The target was a YdhG-like domain-containing protein from Actinomycetota.

Target sequence: MWPPCLATRGWSCQNYVVAKNEVDAYLAGCPQPQRSTLQALRASIKKILPDAEETIYYGVPAYKVEGRGVAGFASFKKHCSYFPMSGSVLVQLPNELAAFVTTKGALQFPIDKPLSHILVKKLIKTRLAEIPSKGR

Starting minibinder sequence: QDEFDPELFLDEFTESSRPSNPGFLVNAAVSIAKKSGSARAVRRIAQRLPERDAKTLFSRLLRARRRISPRVIETVERVLERRFPGVNFRFERQ

Here is the predicted structure of the unmutated complex.
Amino acid sequence: MWPPCLATRGWSCQNYVVAKNEVDAYLAGCPQPQRSTLQALRASIKKILPDAEETIYYGVPAYKVEGRGVAGFASFKKHCSYFPMSGSVLVQLPNELAAFVTTKGALQFPIDKPLSHILVKKLIKTRLAEIPSKGR
Amino acid sequence: QDEFDPELFLDEFTESSRPSNPGFLVNAAVSIAKKSGSARAVRRIAQRLPERDAKTLFSRLLRARRRISPRVIETVERVLERRFPGVNFRFERQ
């Protein structure tokens, strides 16, 4: 039996751990070194987007801002992938991504070499610039 | 509209890019089947799953068939029959 809310620590029960547990569960199921590498990416994303909704979206960890996907990632046997959640982000960063394998919607990186915080920031900033302001 | 196309990030699910956690690919395929209904995207995932996870996927699609296009289910069935000949995906044994 689970308490409906561990927010006896002062937060609403609807946000207590469900989304965080799902991404935690995803990472716990990843082998090393991918788990540590993606934990570093997660930390970078959360620093850049402290208020984003962290959830599982189409089976992978993803970060939403006002209902729009901004970032995501996945573990593979021979690489990790970063998902900008748009087909137009990666093409805007050709110099920064020259050393990486990319498609329109995925950036591949080594299982043991996290993306730099600076690069993650550029990826997210580029995606945020694509999203219209809420309301106008 | 600024709607994300889930097929964009699933285009990277190929046999050469095998995911380290195939259980989440099953969840992704079921989610795509229910939300967008893209038979192509679900087929790409079905082409990559180990046999055990492919059985799980097909079972979950059948259990949700009232919410999933029959075309998606048929597409997955054909892929699995080609990949695993002689395996009865509607039953546990031949």
């Amino acid at each position: 039996m689970w308490p409906p809310c561990l927010a006896t620590r002062g937060w609403s029960c609807q946000n207590y751990v469900v989304a965080k547990n799902e991404v935690d569960a995803y990472l716990a199921g990843c082998p090393q070194p991918q788990r540590s590498t993606l934990q570093a990416l997660r930390a970078s994303i959360k620093k850049i987007l402290p208020d984003a909704e962290e959830t599982i979206y189409y089976g992978v960890p993803a970060y939403k801002v006002e209902g729009r996907g901004v970032a995501g990632f996945a573990s593979f046997k021979k690489h990790c992938s970063y998902f900008p959640m748009s087909g137009s982000v990666l093409v805007q960063l050709p110099n920064e991504l020259a050393a990486f394998v990319t498609t329109k919607g995925a950036l591949q990186f080594p299982i043991d070499k996290p993306l730099s915080h600076i690069l993650v920031k550029k990826l997210i900033k580029t995606r945020l610039a694509e999203i219209p302001s809420k309301g106008r | 509209q600024d709607e994300f196309d889930p097929e964009l990030f699933l285009d990277e699910f190929t046999e050469s890019s095998r995911p380290s956690n195939p259980g989440f690919l099953v969840n992704a395929a079921v989610s795509i089947a229910k939300k967008s209904g893209s038979a192509r995207a679900v087929r790409r995932i079905a082409q990559r799953l180990p046999e055990r996870d492919a059985k799980t996927l097909f079972s979950r699609l059948l259990r949700a068939r009232r919410r999933i296009s029959p075309r998606v289910i048929e597409t997955v069935e054909r892929v699995l029959e080609r990949r695993f000949p002689g395996v009865n995906f509607r039953f546990e044994r031949q």

All structures and binding effects described here were computed with a model rather than measured.

The first variant carried F13Y, which added a hydroxyl to an aromatic ring in a binder loop. The starting design, the incumbent at this stage, could not be placed reliably on the target, so none of its residues had assignable contacts. Predicted affinity stayed about as it was. Y13 found no consistent partner on the target, suggesting that the hydroxyl offered no new foothold.

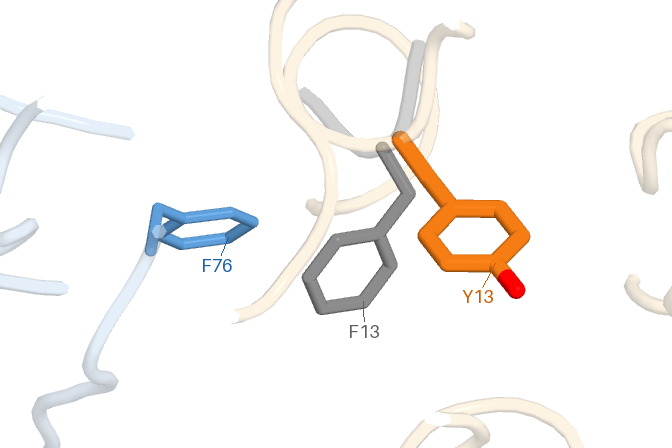
F13Y near target F76, with the old side chain in gray, the new one in orange and the target in blue. Throughout, dashed lines are the polar contacts of just the one model drawn; the text goes by what most predictions agree on, which may be fewer bonds.

S17F replaced a small polar loop residue of the starting design with a bulky aromatic one. The complex was predicted to be less stable. This variant also lacked a dependable binding mode, so no contacts could explain the loss.

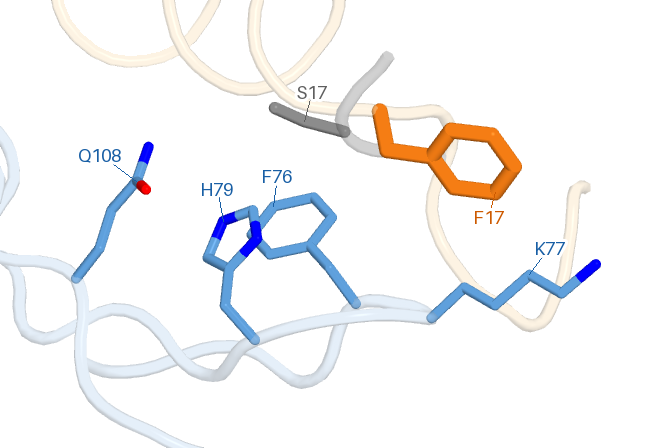
S17F with target residues F76, K77, H79 and Q108.

L8V+R48E shortened a hydrophobic side chain in binder helix 1 and reversed a charge in helix 3. The complex was expected to form less readily than the incumbent's. The binder's placement remained uncertain, and the effects of the two mutations could not be separated.

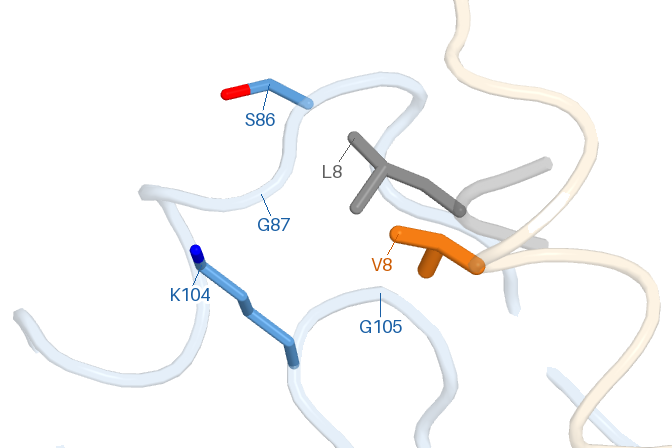
L8V with target residues S86, G87, K104 and G105.

D2M+F24W removed an acid from the binder's N-terminal loop and enlarged an aromatic ring in helix 2. Modelled binding was roughly preserved. W24 lay against target Y26 and I56, while M2 only grazed target R68. That hydrophobic patch seemed a plausible home for a large ring, but the pair brought no clear gain and was not kept.

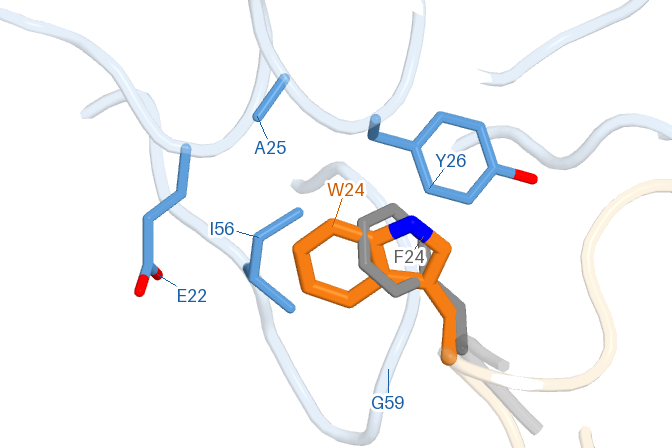
F24W with target residues E22, A25, Y26, I56 and G59.

P19D+R48Y exchanged a binder loop proline for an acid and the helix 3 arginine for tyrosine. With both applied, predicted binding remained near that of the starting design. No reliable arrangement of the complex emerged, so the tie said little about either position.

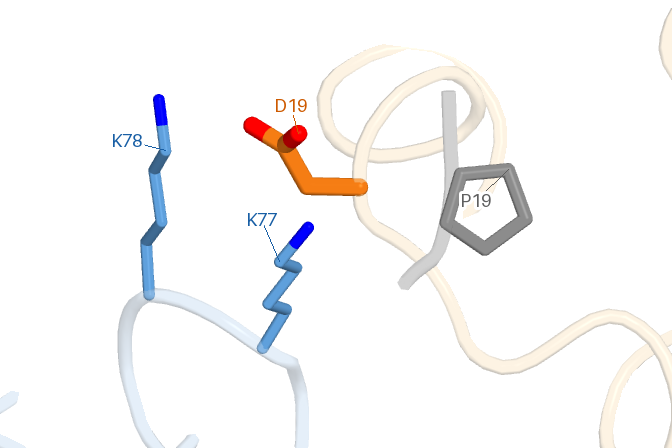
P19D near target K77 and K78, with the old binder laid onto the new pose.

P6I+N21L put branched hydrophobic residues in place of a proline in binder helix 1 and an asparagine in a loop. This binder was a weaker predicted hit than the incumbent. It had no well-defined position on the target, which left the cause unknown.

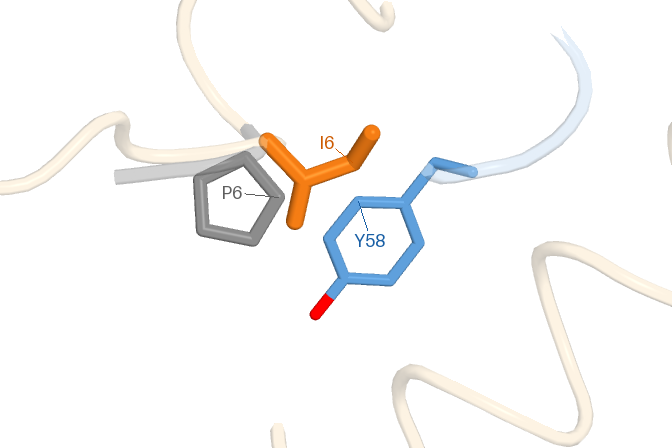
P6I with target residue Y58.

D2L made the acidic position near the binder's N-terminus hydrophobic. The mutation left computed affinity essentially unchanged. L2 merely brushed target R127, probably too slight a contact to matter.

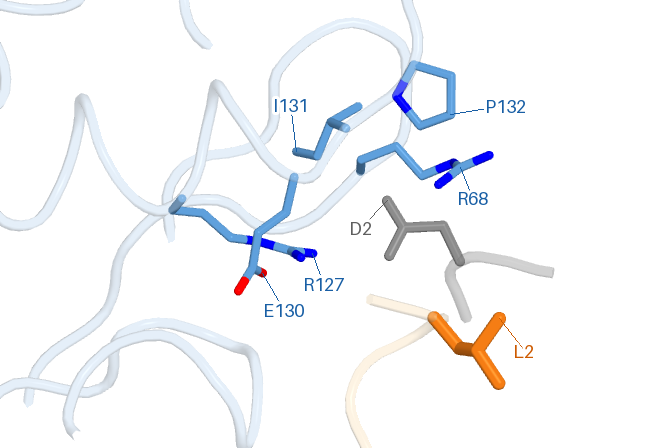
D2L with target residues R68, R127, E130, I131 and P132.

D2S gave the same binder aspartate a small, neutral, polar replacement. The modelled complex was about as stable as before, and its geometry was unresolved. Together with D2L, this suggested that the side chain at position 2 mattered little in the starting design, which remained the incumbent.

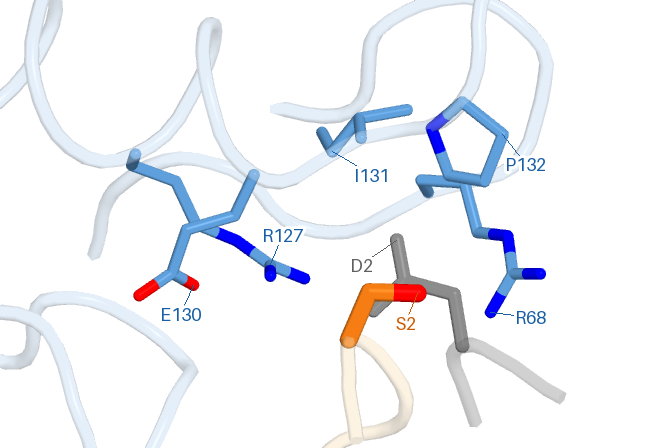
D2S with target residues R68, R127, E130, I131 and P132.

S17D+R48F introduced an acid at the binder's loop serine and an aromatic ring at the helix 3 arginine, neither of which had known partners. The complex was predicted to form more readily, and the variant became the incumbent.

The binder now had a defined position. D17 hydrogen-bonded to the backbone of target K77 and K78, rested against K78 and also hydrogen-bonded to target H79. A short carboxylate is well suited to accepting bonds from backbone amides in a lysine-rich loop, something the phenylalanine tried earlier could not do. F48 made no lasting contact with the target. D17 was thus the more obvious candidate for the gain, but neither mutation was tested alone, and an indirect effect of R48F remained possible.

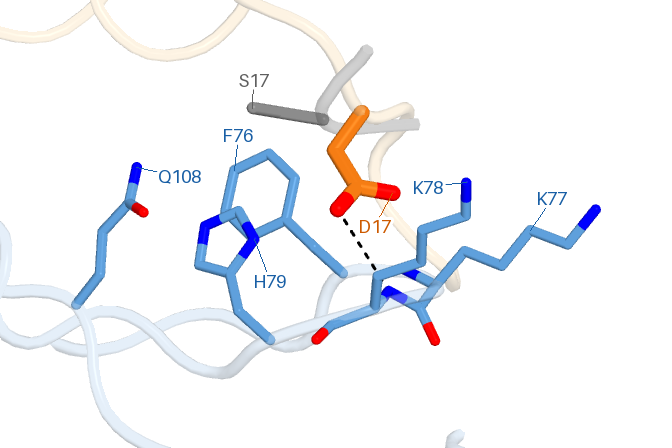
S17D with target residues F76, K77, K78, H79 and Q108.

P19E+F24L was made on the new incumbent, in which binder P19 sat against target F76 and binder F24 covered target A25, Y26, I56 and G59. Predicted binding was greatly diminished, and the variant could no longer be placed with confidence. Disturbing two nonpolar contact sites at once may have removed too much support, although this variant could not apportion the loss.

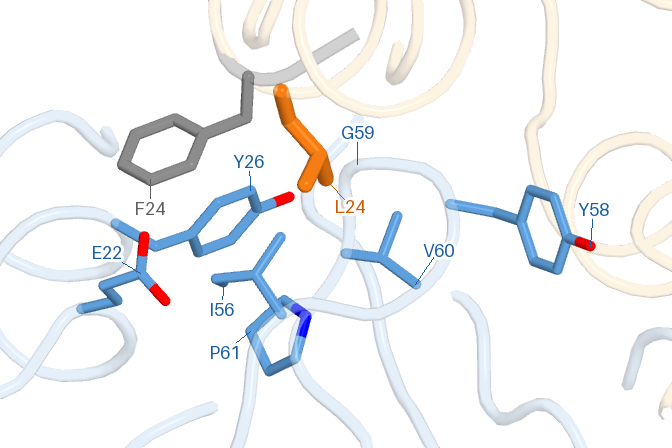
F24L near target Y26, I56, Y58, G59 and V60, with the variant laid onto the earlier design's pose.

F9W+P19F enlarged two binder residues: F9 in helix 1, which touched target Y58, V60 and F83, and P19, which touched target F76. With these mutations, computed binding was reduced.

W9 kept the old partners and added target M85, and F19 still met F76. However, the binder shifted. Its S31 came against target Y58, but its S20 left target P31, and the main-chain hydrogen bonds from binder R18 to target K77 and from binder S20 to target S75 were lost. The extra bulk, or the loss of the proline, probably pulled the loop out of register at a cost that the added packing could not repay.

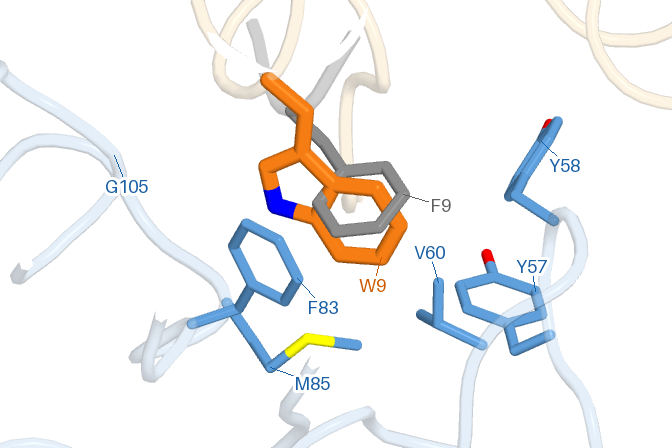
F9W with target residues Y57, Y58, V60, F83, M85 and G105.

E12D+P19A trimmed two side chains. Binder E12, in helix 1, had packed against target F76 and A106 and hydrogen-bonded to H79 and S81, while binder P19 also leaned on F76. The variant was a far weaker predicted hit than the incumbent and had no trustworthy binding mode. Aspartate may have been too short to reach the polar partners, and alanine may have loosened the loop, but neither effect was isolated.

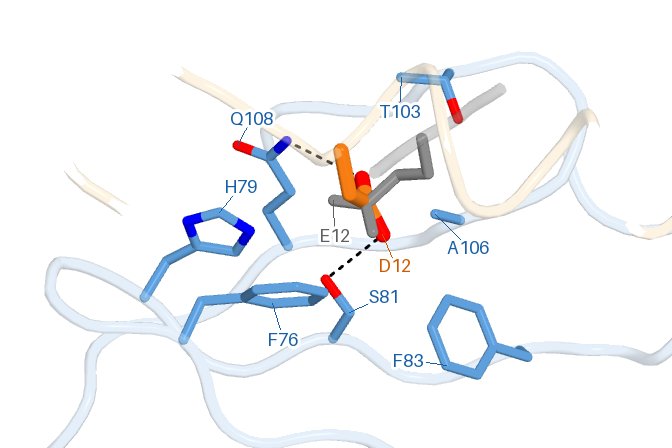
E12D with target residues F76, H79, S81, F83, T103, A106 and Q108.

R18P altered a binder loop residue that had engaged the target only through a main-chain hydrogen bond with K77. The mutation improved predicted affinity and was carried forward with S17D+R48F.

P18 retained that bond and also packed against K77, although binder S20 lost its packing against target S75. Proline has no amide hydrogen, but its carbonyl can still accept a hydrogen bond. Its ring probably stiffened the loop in a shape that fitted the target, and removing a positive charge beside target K77 and K78 may also have helped.

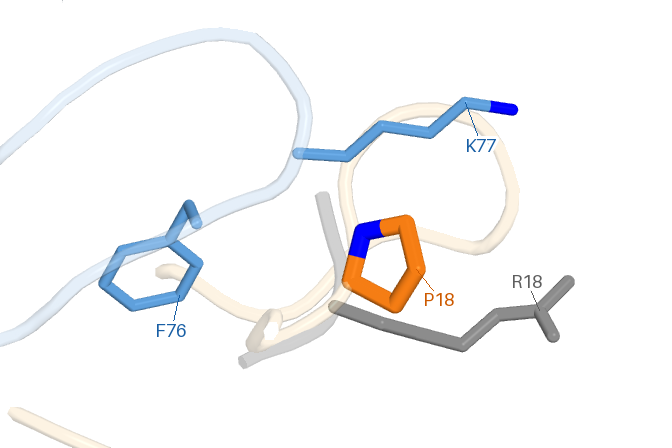
R18P with target residues F76 and K77.

E3D+K35R combined two charge-preserving mutations. Binder E3, in the N-terminal loop, had packed against target R68 and formed a salt bridge with it, whereas K35 in binder helix 2 had no regular partner. The complex was expected to be about as stable as before, and the incumbent stayed. D3 kept the R68 interactions and added a salt bridge to target R127, while R35 remained unengaged. Exposed salt bridges often contribute little because water competes for the charges, which may explain the tie.

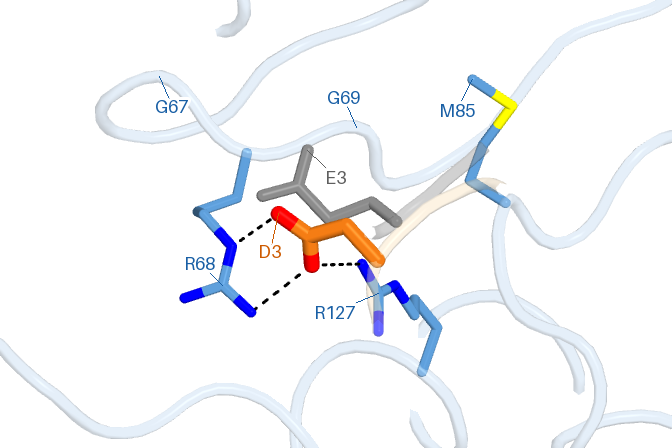
E3D with target residues G67, R68, G69, M85 and R127.

F24L was then made alone, replacing the binder helix 2 ring that spanned target A25, Y26, I56 and G59. The modelled complex formed less readily. L24 reached only Y26, and binder E3 also lost its packing against target R68. Hydrophobicity alone seemed insufficient here. The patch probably called for a broad aromatic surface, consistent with the earlier tryptophan reaching both Y26 and I56.

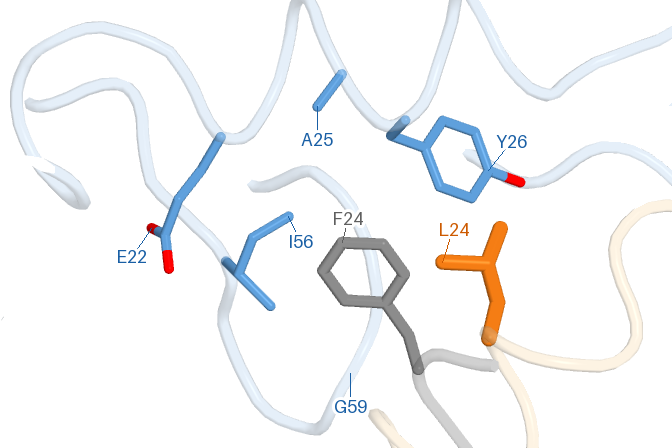
F24L with target residues E22, A25, Y26, I56 and G59.

K35R, also on its own, changed the binder helix 2 lysine that had no persistent target contact. Computed binding was preserved, and the mutation was not adopted. R35 made only glancing contact with target Y57 and Y58, so the position was probably too peripheral for the choice between these basic residues to count.

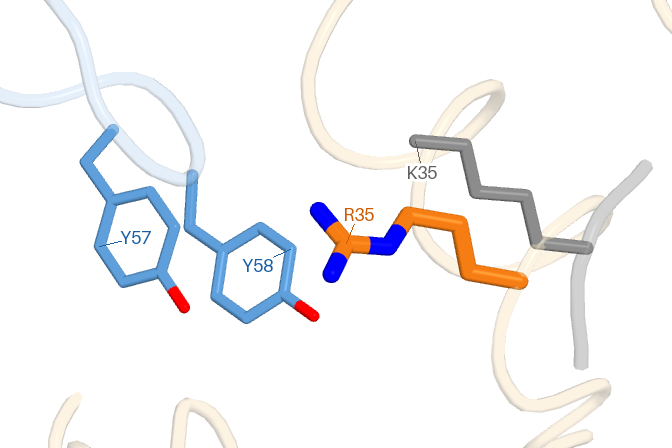
K35R with target residues Y57 and Y58.

P19E, this time without F24L, put an acid in place of the binder proline that rested on target F76. With it applied, predicted binding was reduced.

E19 formed a salt bridge with target K77, and the binder moved. Its E12 gained packing against target S81 and F83, and its F13 against target V60. Meanwhile binder D17 lost its packing and backbone hydrogen bond with target K78, as well as its bond to H79. The proline had likely helped hold D17 in place, and an attractive new charge pair apparently could not make up for disrupting that network.

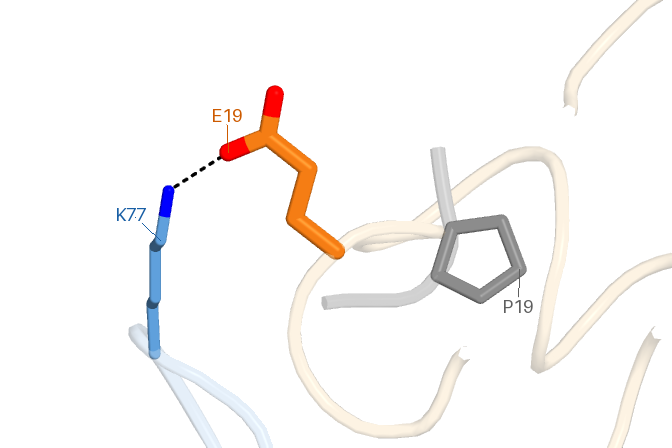
P19E near target K77, with the old binder laid onto the new pose.

P6I+L8E changed two residues in binder helix 1, where P6 had touched target Y58 and L8 had lain against target K104 and G105. This binder was a far stronger predicted hit than the incumbent and replaced it.

I6 still packed against Y58, while E8 hydrogen-bonded to target T103 and to the backbone of K104 and G105. Binder F9 gained contact with target A74, although binder E3 lost its packing and salt bridge with target R68, and binder E12 left target A106. Glutamate plausibly satisfied polar groups in the target loop that neither leucine nor valine could bond to, and isoleucine may have improved the helix or its fit against Y58. P6I had appeared in a losing variant before, but with N21L and on a different background, so the gain could not be assigned to either mutation alone.

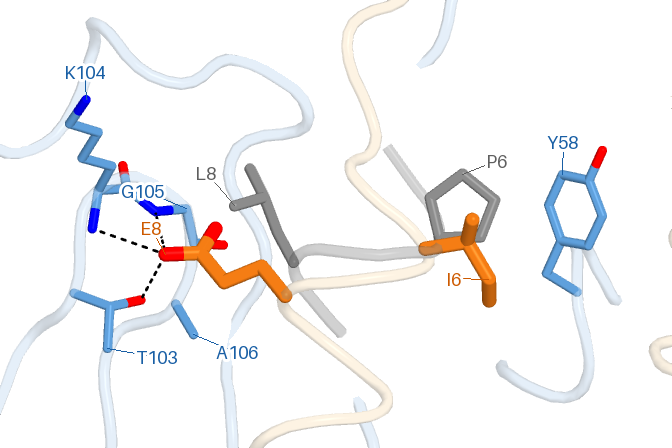
P6I+L8E with target residues Y58, T103, K104, G105 and A106.

The best design overall carried P6I+L8E+S17D+R18P+R48F. It was predicted to bind far better than the starting design, and its interface was modelled with confidence.

Final sequence: QDEFDIEEFLDEFTESDPPSNPGFLVNAAVSIAKKSGSARAVRRIAQFLPERDAKTLFSRLLRARRRISPRVIETVERVLERRFPGVNFRFERQ

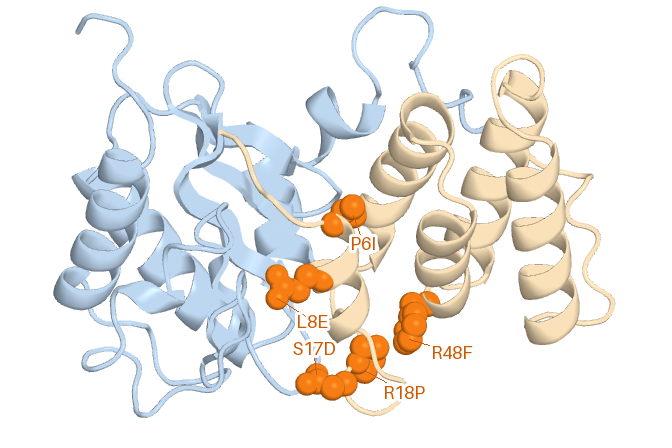
The whole final complex, with the target in pale blue, the binder in pale orange and the side chains that differ from the start as orange spheres.

The predictions favored a binder with acidic hydrogen-bond acceptors at two target loops: glutamate at binder position 8 for T103, K104 and G105, and aspartate at position 17 for K77, K78 and H79. Each arrived with a second mutation, so their importance was inferred from contacts. Between them, binder E12 reached target S81 and Q108. Prolines were favored at binder positions 18 and 19, against target K77 and F76, in a loop where P18 and S20 made main-chain hydrogen bonds with the target.

The favored nonpolar contacts were largely aromatic. Binder F24 covered the patch around target Y26 and I56, binder F9 met target V60, A74, F76 and F83, and binder F4, which was never varied, met target Y57, Y58, F83 and M85. Binder I6, A28 and I32 gathered around target Y58.

The substitutions tried at binder positions 2, 3, 13 and 35 made little predicted difference. The predictions argued against leucine at 24, phenylalanine at 17 and replacing P19 once the loop was seated. Enlarging F9 and shortening E12 also looked unfavorable, though both were tested only alongside a P19 mutation. Above all, they disfavored extra packing or salt bridges that came at the expense of hydrogen bonds to the target's backbone.